Improving a minibinder against a Sarcocystidae thioredoxin

The target is a thioredoxin from the Sarcocystidae, a small protein of the kind that reduces disulfide bonds in other proteins. The binding site spans the loop holding its catalytic cysteines, several neighbouring loops, a strand and parts of the nearby helices.

Target sequence: MPVHHVTTEAQFKSLIEENEMVLVDFYAVWCGPCRQVAPLVEAMSEKPEYAKVKFVKIDVDELADVAEREEINAMPTFKLFKQGKAVDTVLGANAERVEEMVKKHL

Starting binder, 88 residues: NKIKEIAELAKNGKYEEAFKKLEELIEDEELKKIAKRLKRYEKKIKDGKIKPSANEHAKLQTPEWARMMLKETLLSFVKYVEEKLANQ

In silico complex, binder last:
Amino acid sequence: MPVHHVTTEAQFKSLIEENEMVLVDFYAVWCGPCRQVAPLVEAMSEKPEYAKVKFVKIDVDELADVAEREEINAMPTFKLFKQGKAVDTVLGANAERVEEMVKKHL
Amino acid sequence: NKIKEIAELAKNGKYEEAFKKLEELIEDEELKKIAKRLKRYEKKIKDGKIKPSANEHAKLQTPEWARMMLKETLLSFVKYVEEKLANQ
Repeated sequence: MPVHHVTTEAQFKSLIEENEMVLVDFYAVWCGPCRQVAPLVEAMSEKPEYAKVKFVKIDVDELADVAEREEINAMPTFKLFKQGKAVDTVLGANAERVEEMVKKHL
Repeated sequence: NKIKEIAELAKNGKYEEAFKKLEELIEDEELKKIAKRLKRYEKKIKDGKIKPSANEHAKLQTPEWARMMLKETLLSFVKYVEEKLANQ
């Protein structure tokens, strides 16, 4: 599944409440490391073992109130939500650590 | 030029001076908002408010790591500002 670009706060709230697991890529368009890691996260989202995980991305400048509430200070930040609650975080452009995080919570 | 000066200040950890010069350079309101967000991050680091949490998978989020992330993030933003100014 392609990584879903979330553009409204209502959409974000619905996604984390309605899906068992959601991986959120908090990024900015000006962030070089964010651009570098994005294809690796897209590839991860296509793996059958992650079929129950909803992969989404949030532009921190587009949804600044969400980014502030989620305490996003550096980019990229990957937050894993399980049953509507943030349960783990990876800071920085490290797709291997993101995959390790997702596997840990499956 | 001013962009190179700002980048050097950031590389050397002189963030307050880097942000001051960056804010003087930027006229675009959206870019100013981004600069203010980064300045708030720098302040959180300086005030000791950036700490590892139980919800973090990576165990490398120390104050030193946060300062390195700030440096990399600020340098990315400075490059973006340079690109925006070159297109005006």

All structures and outcomes here are computed predictions of binding, not measurements.

In the starting model, binder residues I34 and L38 of helix 3 and T73, F77 and Y80 of helix 5 surround target W30. Binder R37 forms a salt bridge with target D61, while binder Y41 and K44 meet the loop around target N73. Binder N55, H57, Q61 and W65 follow the target strand from V87 to L91. Each step alters the best design so far, called the incumbent, and is judged against it. Changes always refer to the binder.

The first step is W65Y, and its predicted effect is positive. Tryptophan at this helix 5 position rests against target L91. Tyrosine keeps that contact and adds a hydrogen bond to the L91 backbone, and binder M69 now reaches L91 too. A ring with a polar tip seems to suit a strand that offers both a nonpolar side chain and an accessible backbone. W65Y is carried forward.

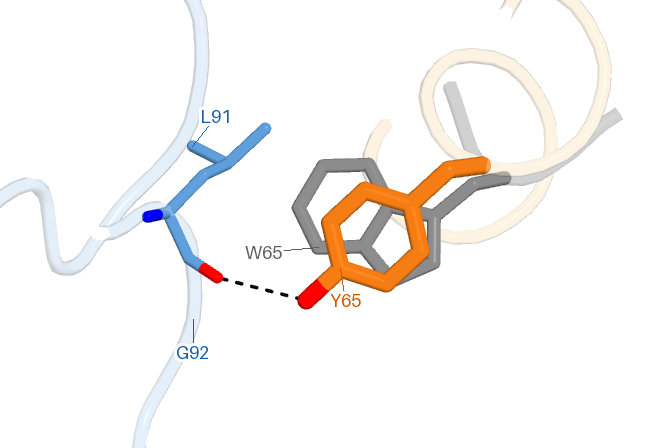
W65Y beside target L91 and G92, with the old side chain in gray, the new one in orange and target residues in blue. Each close-up shows one of several predicted models, with close polar atoms joined by dashes; the text counts only contacts that most of the models share.

I34V, in helix 3, has a neutral predicted effect and is not kept. Isoleucine touches target W30 and D61, whereas valine, one carbon smaller, touches only W30. This suggests that the contact between position 34 and D61 contributes little.

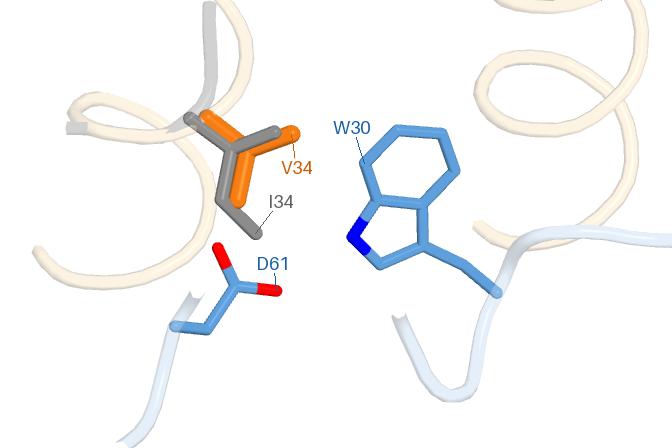
I34V with target W30 and D61.

For Y41H, also in helix 3, the prediction is negative. Tyrosine lies against target N73 and A74. Histidine stays on N73 and hydrogen bonds to its backbone, but gives up A74, and binder K44 loses its own hydrogen bond to target N73. The new bond apparently does not repay those losses, so Y41 stays.

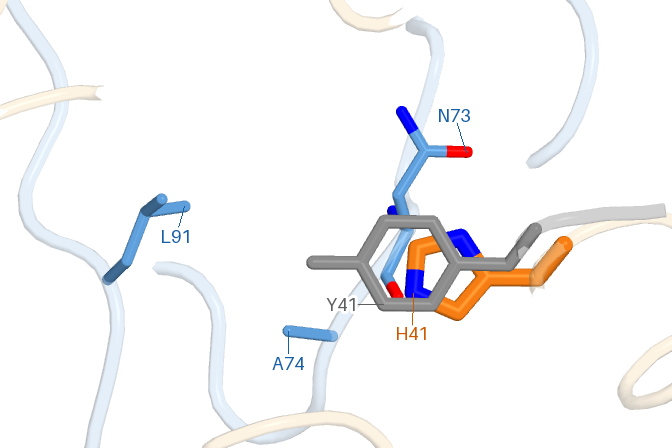
Y41H with target N73, A74 and L91.

T73N, in helix 5, has a large positive predicted effect. Threonine contacts only target W30. Asparagine keeps W30, extends to target A74 and M75, and hydrogen bonds to the M75 backbone. Binder R37 also gains contact with target V60, including a bond to its backbone. Loops often leave backbone groups without partners, and the longer amide side chain probably has the reach to satisfy one here. T73N joins the incumbent.

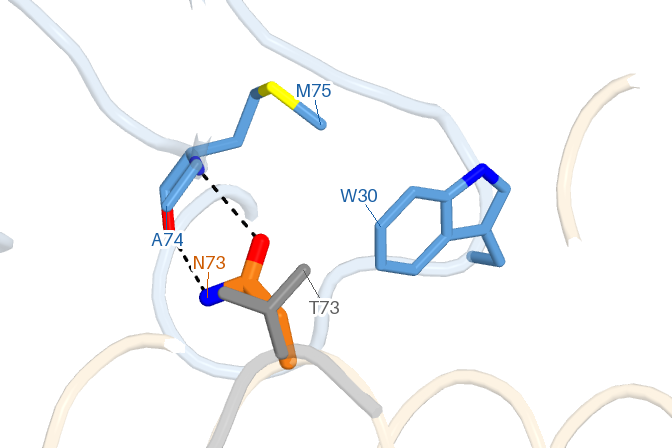
T73N with target W30, A74 and M75.

Y65F+Y80R alters two helix 5 positions, with a negative predicted result. Phenylalanine still leans on target L91 but has no hydroxyl to bond with its backbone. At position 80, tyrosine touches target V29 and W30 in the incumbent, while arginine retains only W30. Either loss could be responsible, and the pair is dropped.

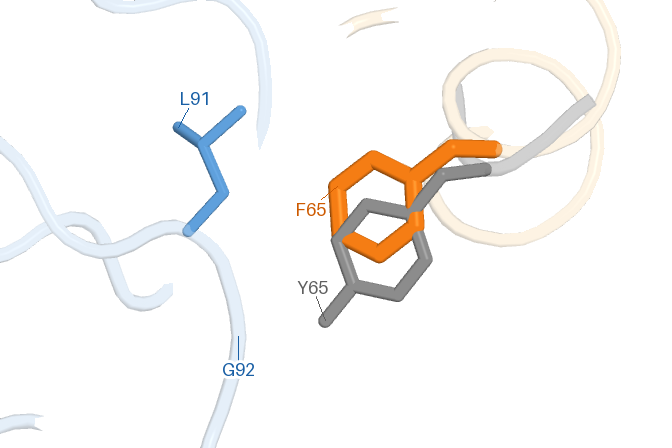
Y65F with target L91 and G92.

The predicted effect of A58Y+F77W is strongly negative. In the incumbent, A58 of helix 4 has no lasting contact with the target; tyrosine reaches target V90 and R97 and hydrogen bonds to E100. Tryptophan at position 77 touches target W30, as phenylalanine does. Elsewhere, binder L38 leaves W30, and binder L60 replaces Q61 against target L91. The added bulk may shift the binder's seating, though neither change can be blamed alone. Both are discarded.

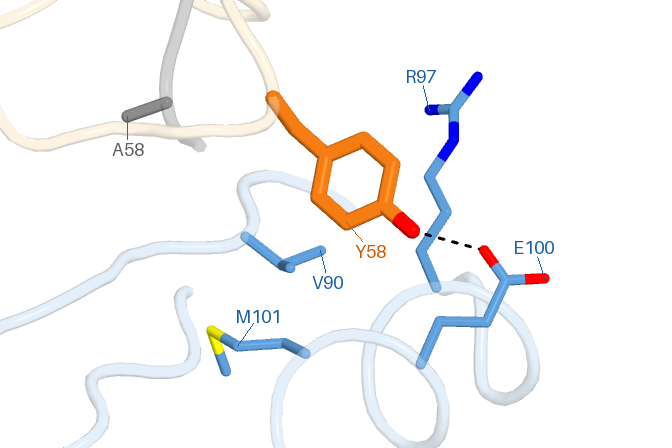
A58Y with target V90, R97, E100 and M101, the old binder superimposed on the new pose.

R37L, in helix 3, comes out negative in the prediction. Arginine pairs with the acidic target D61, touches V60 and bonds to its backbone. Leucine does none of this and settles against target I72 and N73. Its neighbours rearrange: binder K33 meets target A64 and forms a salt bridge with D65, binder I34 trades target D61 for V60, and binder L38 loses target W30. The new contacts seem an incomplete substitute, and R37 is retained.

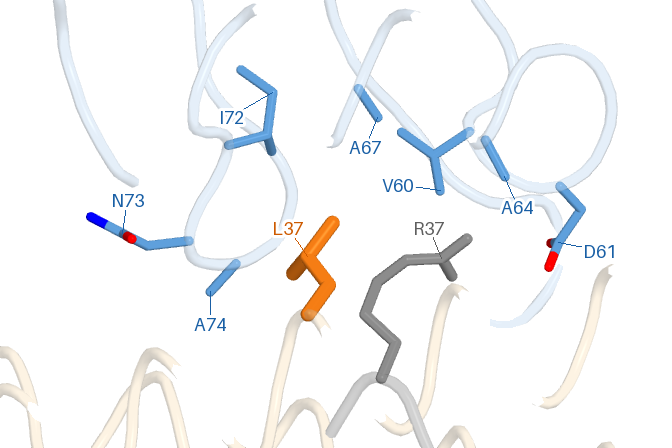
R37L with target V60, D61, A64, I72 and N73.

With H57S, in helix 4, the predicted effect is neutral. Histidine and serine both hydrogen bond to target D88, and binder N55 picks up a contact with the same residue. A small polar side chain appears able to do the ring's job here. The incumbent is unchanged.

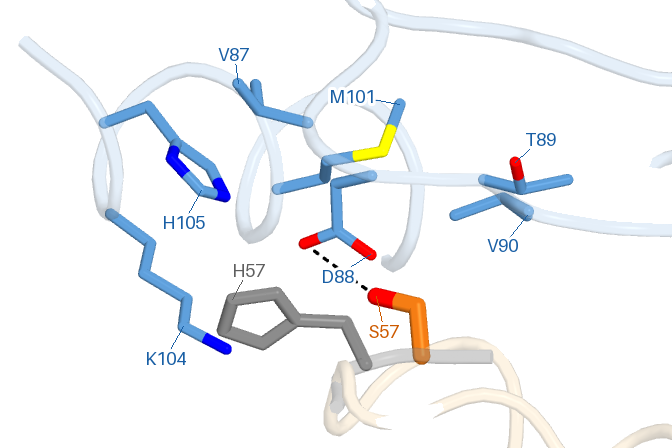
H57S with target D88, T89, V90 and M101.

F77I, in helix 5, gives a negative prediction and is set aside. Both side chains touch target W30, but with isoleucine present, binder L38 no longer does. The same loss occurs in the step containing F77W, so phenylalanine may have the shape that lets both binder helices close around the tryptophan.

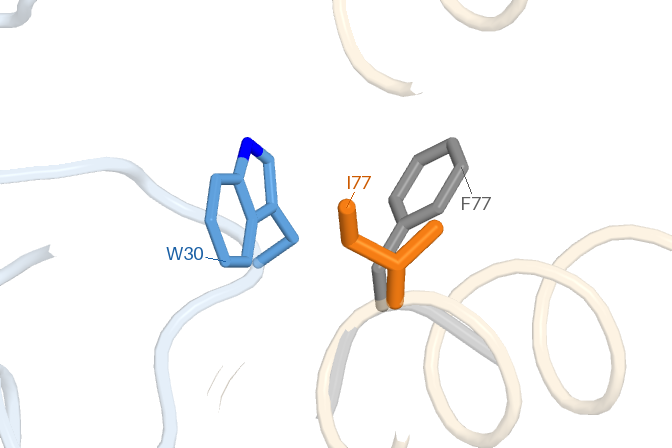
F77I with target W30.

Combining L38G+Y41E in helix 3 has a large negative predicted effect. Glycine gives up leucine's contact with target W30. Glutamate touches and hydrogen bonds to target N73, but lacks tyrosine's contact with A74 and brings a negative charge close to target E68. Binder K44 loses its bond to target N73, and binder M69 loses target A74. New contacts from binder N55, E56 and A58 to target D88, K104 and T89, respectively, do not rescue the design. Lost packing, charge repulsion and glycine's tendency to weaken helices could all contribute, and neither change is kept.

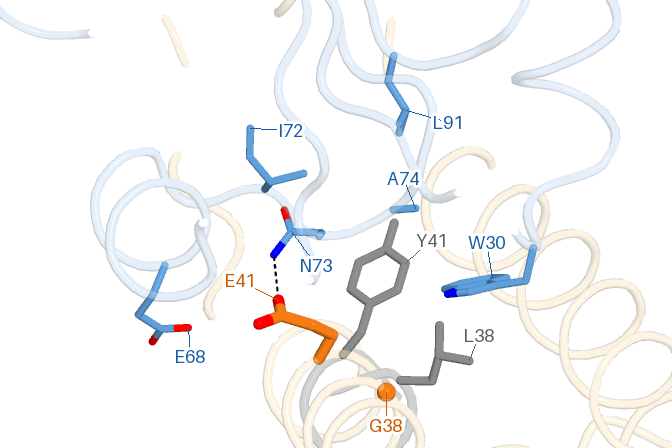
L38G+Y41E with target W30, E68, N73 and A74.

S76E, in helix 5, is predicted to be neutral. Serine only grazes the target stretch from W30 to P33, whereas glutamate lies against W30 and P33 and hydrogen bonds to the G32 backbone. The contacts do not explain why this brings no benefit; the cost of stripping water from a charged group is one possibility. S76 remains.

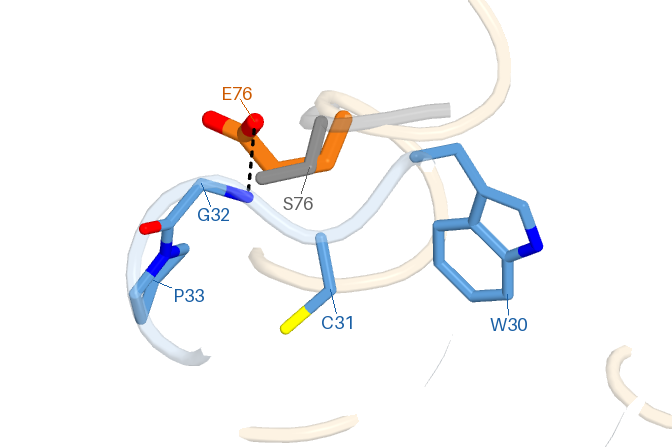
S76E with target W30, C31, G32 and P33.

For R37M, the modelled effect is strongly negative. Methionine contacts target W30 and M75, abandoning arginine's salt bridge with D61 and its hold on V60. Since leucine also falls short here, nonpolar contact appears to be a poor replacement for a charged hydrogen bond donor. The incumbent keeps its arginine.

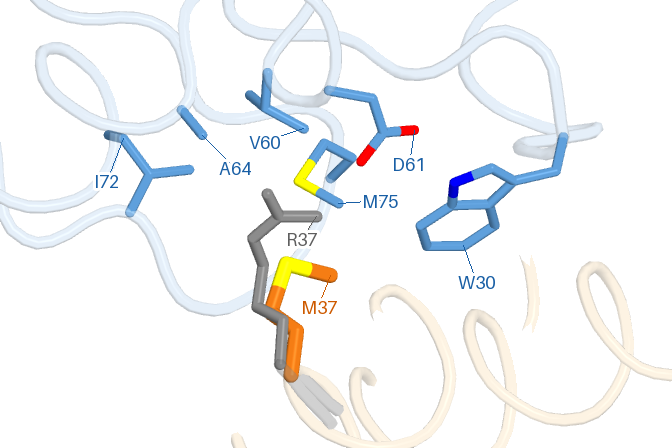
R37M with target W30, V60, D61 and M75.

N55S+N73V has a strongly negative predicted effect. In the loop before helix 4, serine exchanges asparagine's contact with target V87 for a hydrogen bond to D88, and binder E56 gains a salt bridge with target K104. Valine at binder position 73 keeps target W30 and A74 but loses M75, backbone bond included. The earlier gain from T73N makes that loss the likelier cause, although this step does not separate the changes. The pair is rejected.

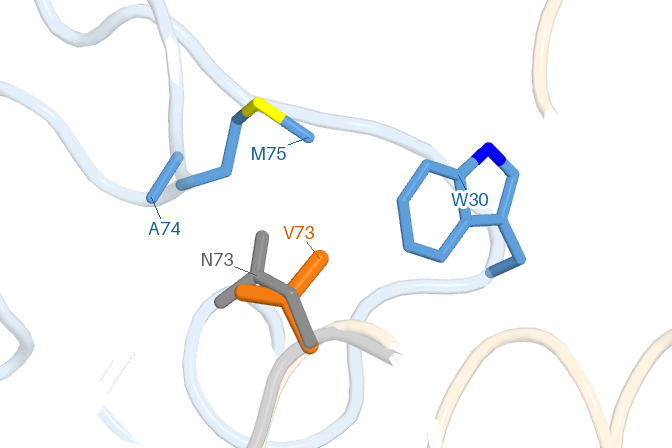
Binder N73V with target W30, A74 and M75.

L38V, in helix 3, is strongly negative in the prediction. Valine still touches target W30, but binder R37 lets go of target V60, and binder Y41 moves from target A74 to M75. Farther off, binder N55 and E56 gain target D88 and K104. Valine is shorter than leucine and branches closer to the backbone, so it may keep W30 only by shifting the helix. L38 stays.

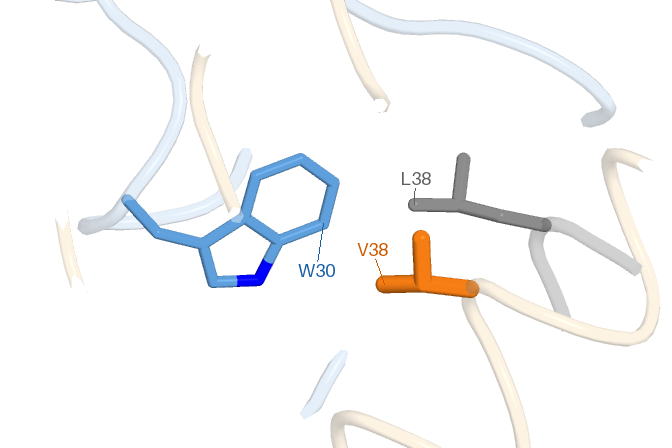
L38V with target W30.

The prediction for N55G+A66H is positive. Asparagine at loop position 55 rests on target V87, while glycine merely brushes V87 and D88. In helix 5, alanine has no consistent target partner, and histidine just reaches target L91. The clearer gains lie elsewhere: binder K51 and E56 form salt bridges with target E71 and K104, though binder R37 fits less closely against target V60. Glycine may let the loop adopt a shape that brings these charges together, but neither change is tested alone. Both enter the incumbent.

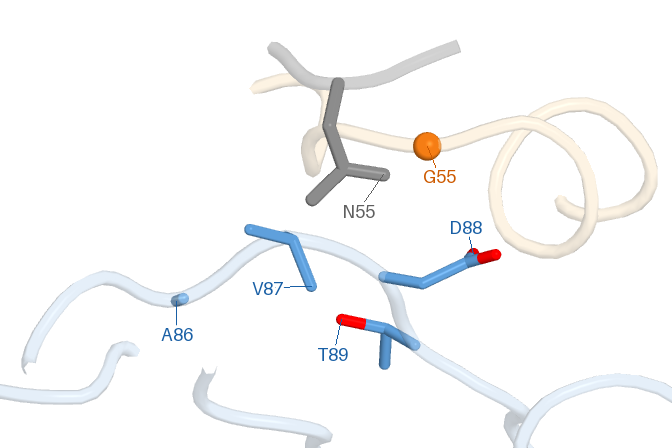
N55G with target A86, V87, D88 and T89.

E56D, in helix 4, has an essentially neutral predicted effect and is not adopted. The shorter aspartate preserves glutamate's salt bridge with target K104, and binder H57 gains a contact with target R97. The flexible lysine can presumably meet either acid.

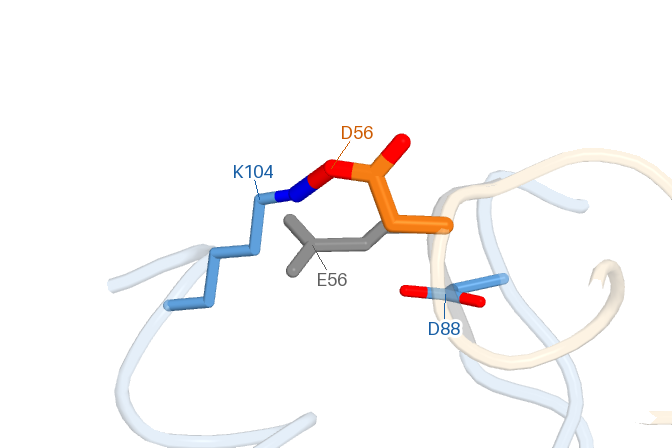
E56D with target D88 and K104.

With I34L+E56D, the predicted effect is negative. Aspartate again holds target K104, but leucine at position 34 keeps only target D61 and loses W30. Added contacts from binder R37, A54 and H57 to target V60, V87 and R97 do not compensate. Because E56D alone is neutral, I34L is the probable cause. Together with I34V, this suggests that W30 is the partner that matters at position 34. The incumbent stands.

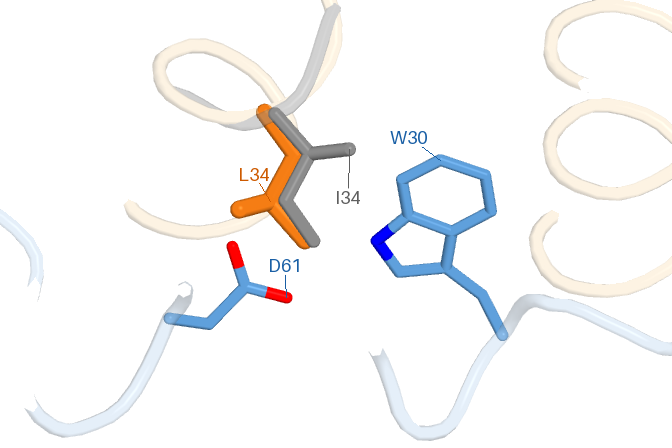
I34L with target W30 and D61.

The best design overall is N55G+W65Y+A66H+T73N. Its predicted effect relative to the start is strongly positive, and its interface is modelled with confidence.

Final binder sequence: NKIKEIAELAKNGKYEEAFKKLEELIEDEELKKIAKRLKRYEKKIKDGKIKPSAGEHAKLQTPEYHRMMLKENLLSFVKYVEEKLANQ

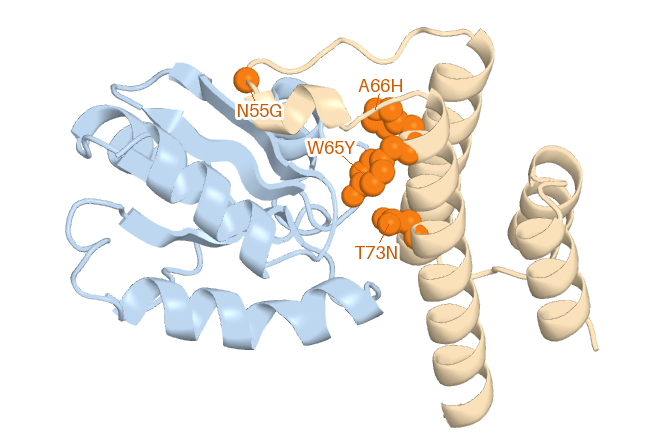
The whole final complex, with the target in pale blue, the binder in pale orange and the side chains that differ from the start as orange spheres.

The predictions favor a closely fitted nonpolar pocket around target W30, built from isoleucine or valine at binder position 34, leucine at 38 and phenylalanine at 77, with Y80 alongside. Around that pocket they favor side chains that hydrogen bond to the target backbone, above all asparagine at binder position 73 for target M75, and also tyrosine at 65 for target L91. They prefer arginine at binder position 37, facing target D61, and tyrosine at 41, against target N73 and A74. Binder G55 and H66 are favored as a pair, accompanied by salt bridges to target E71 and K104.

There is more latitude at binder position 56, where either acid serves, at 57, which accepts histidine or serine, and at 76, which accepts serine or glutamate. The predictions argue against nonpolar replacements for R37, histidine at 41, and even conservative reshaping of the pocket by L38V, F77I or probably I34L. Extra bulk at 58 and 77, and an acid near target E68, also look unfavorable, though that evidence comes only from paired changes.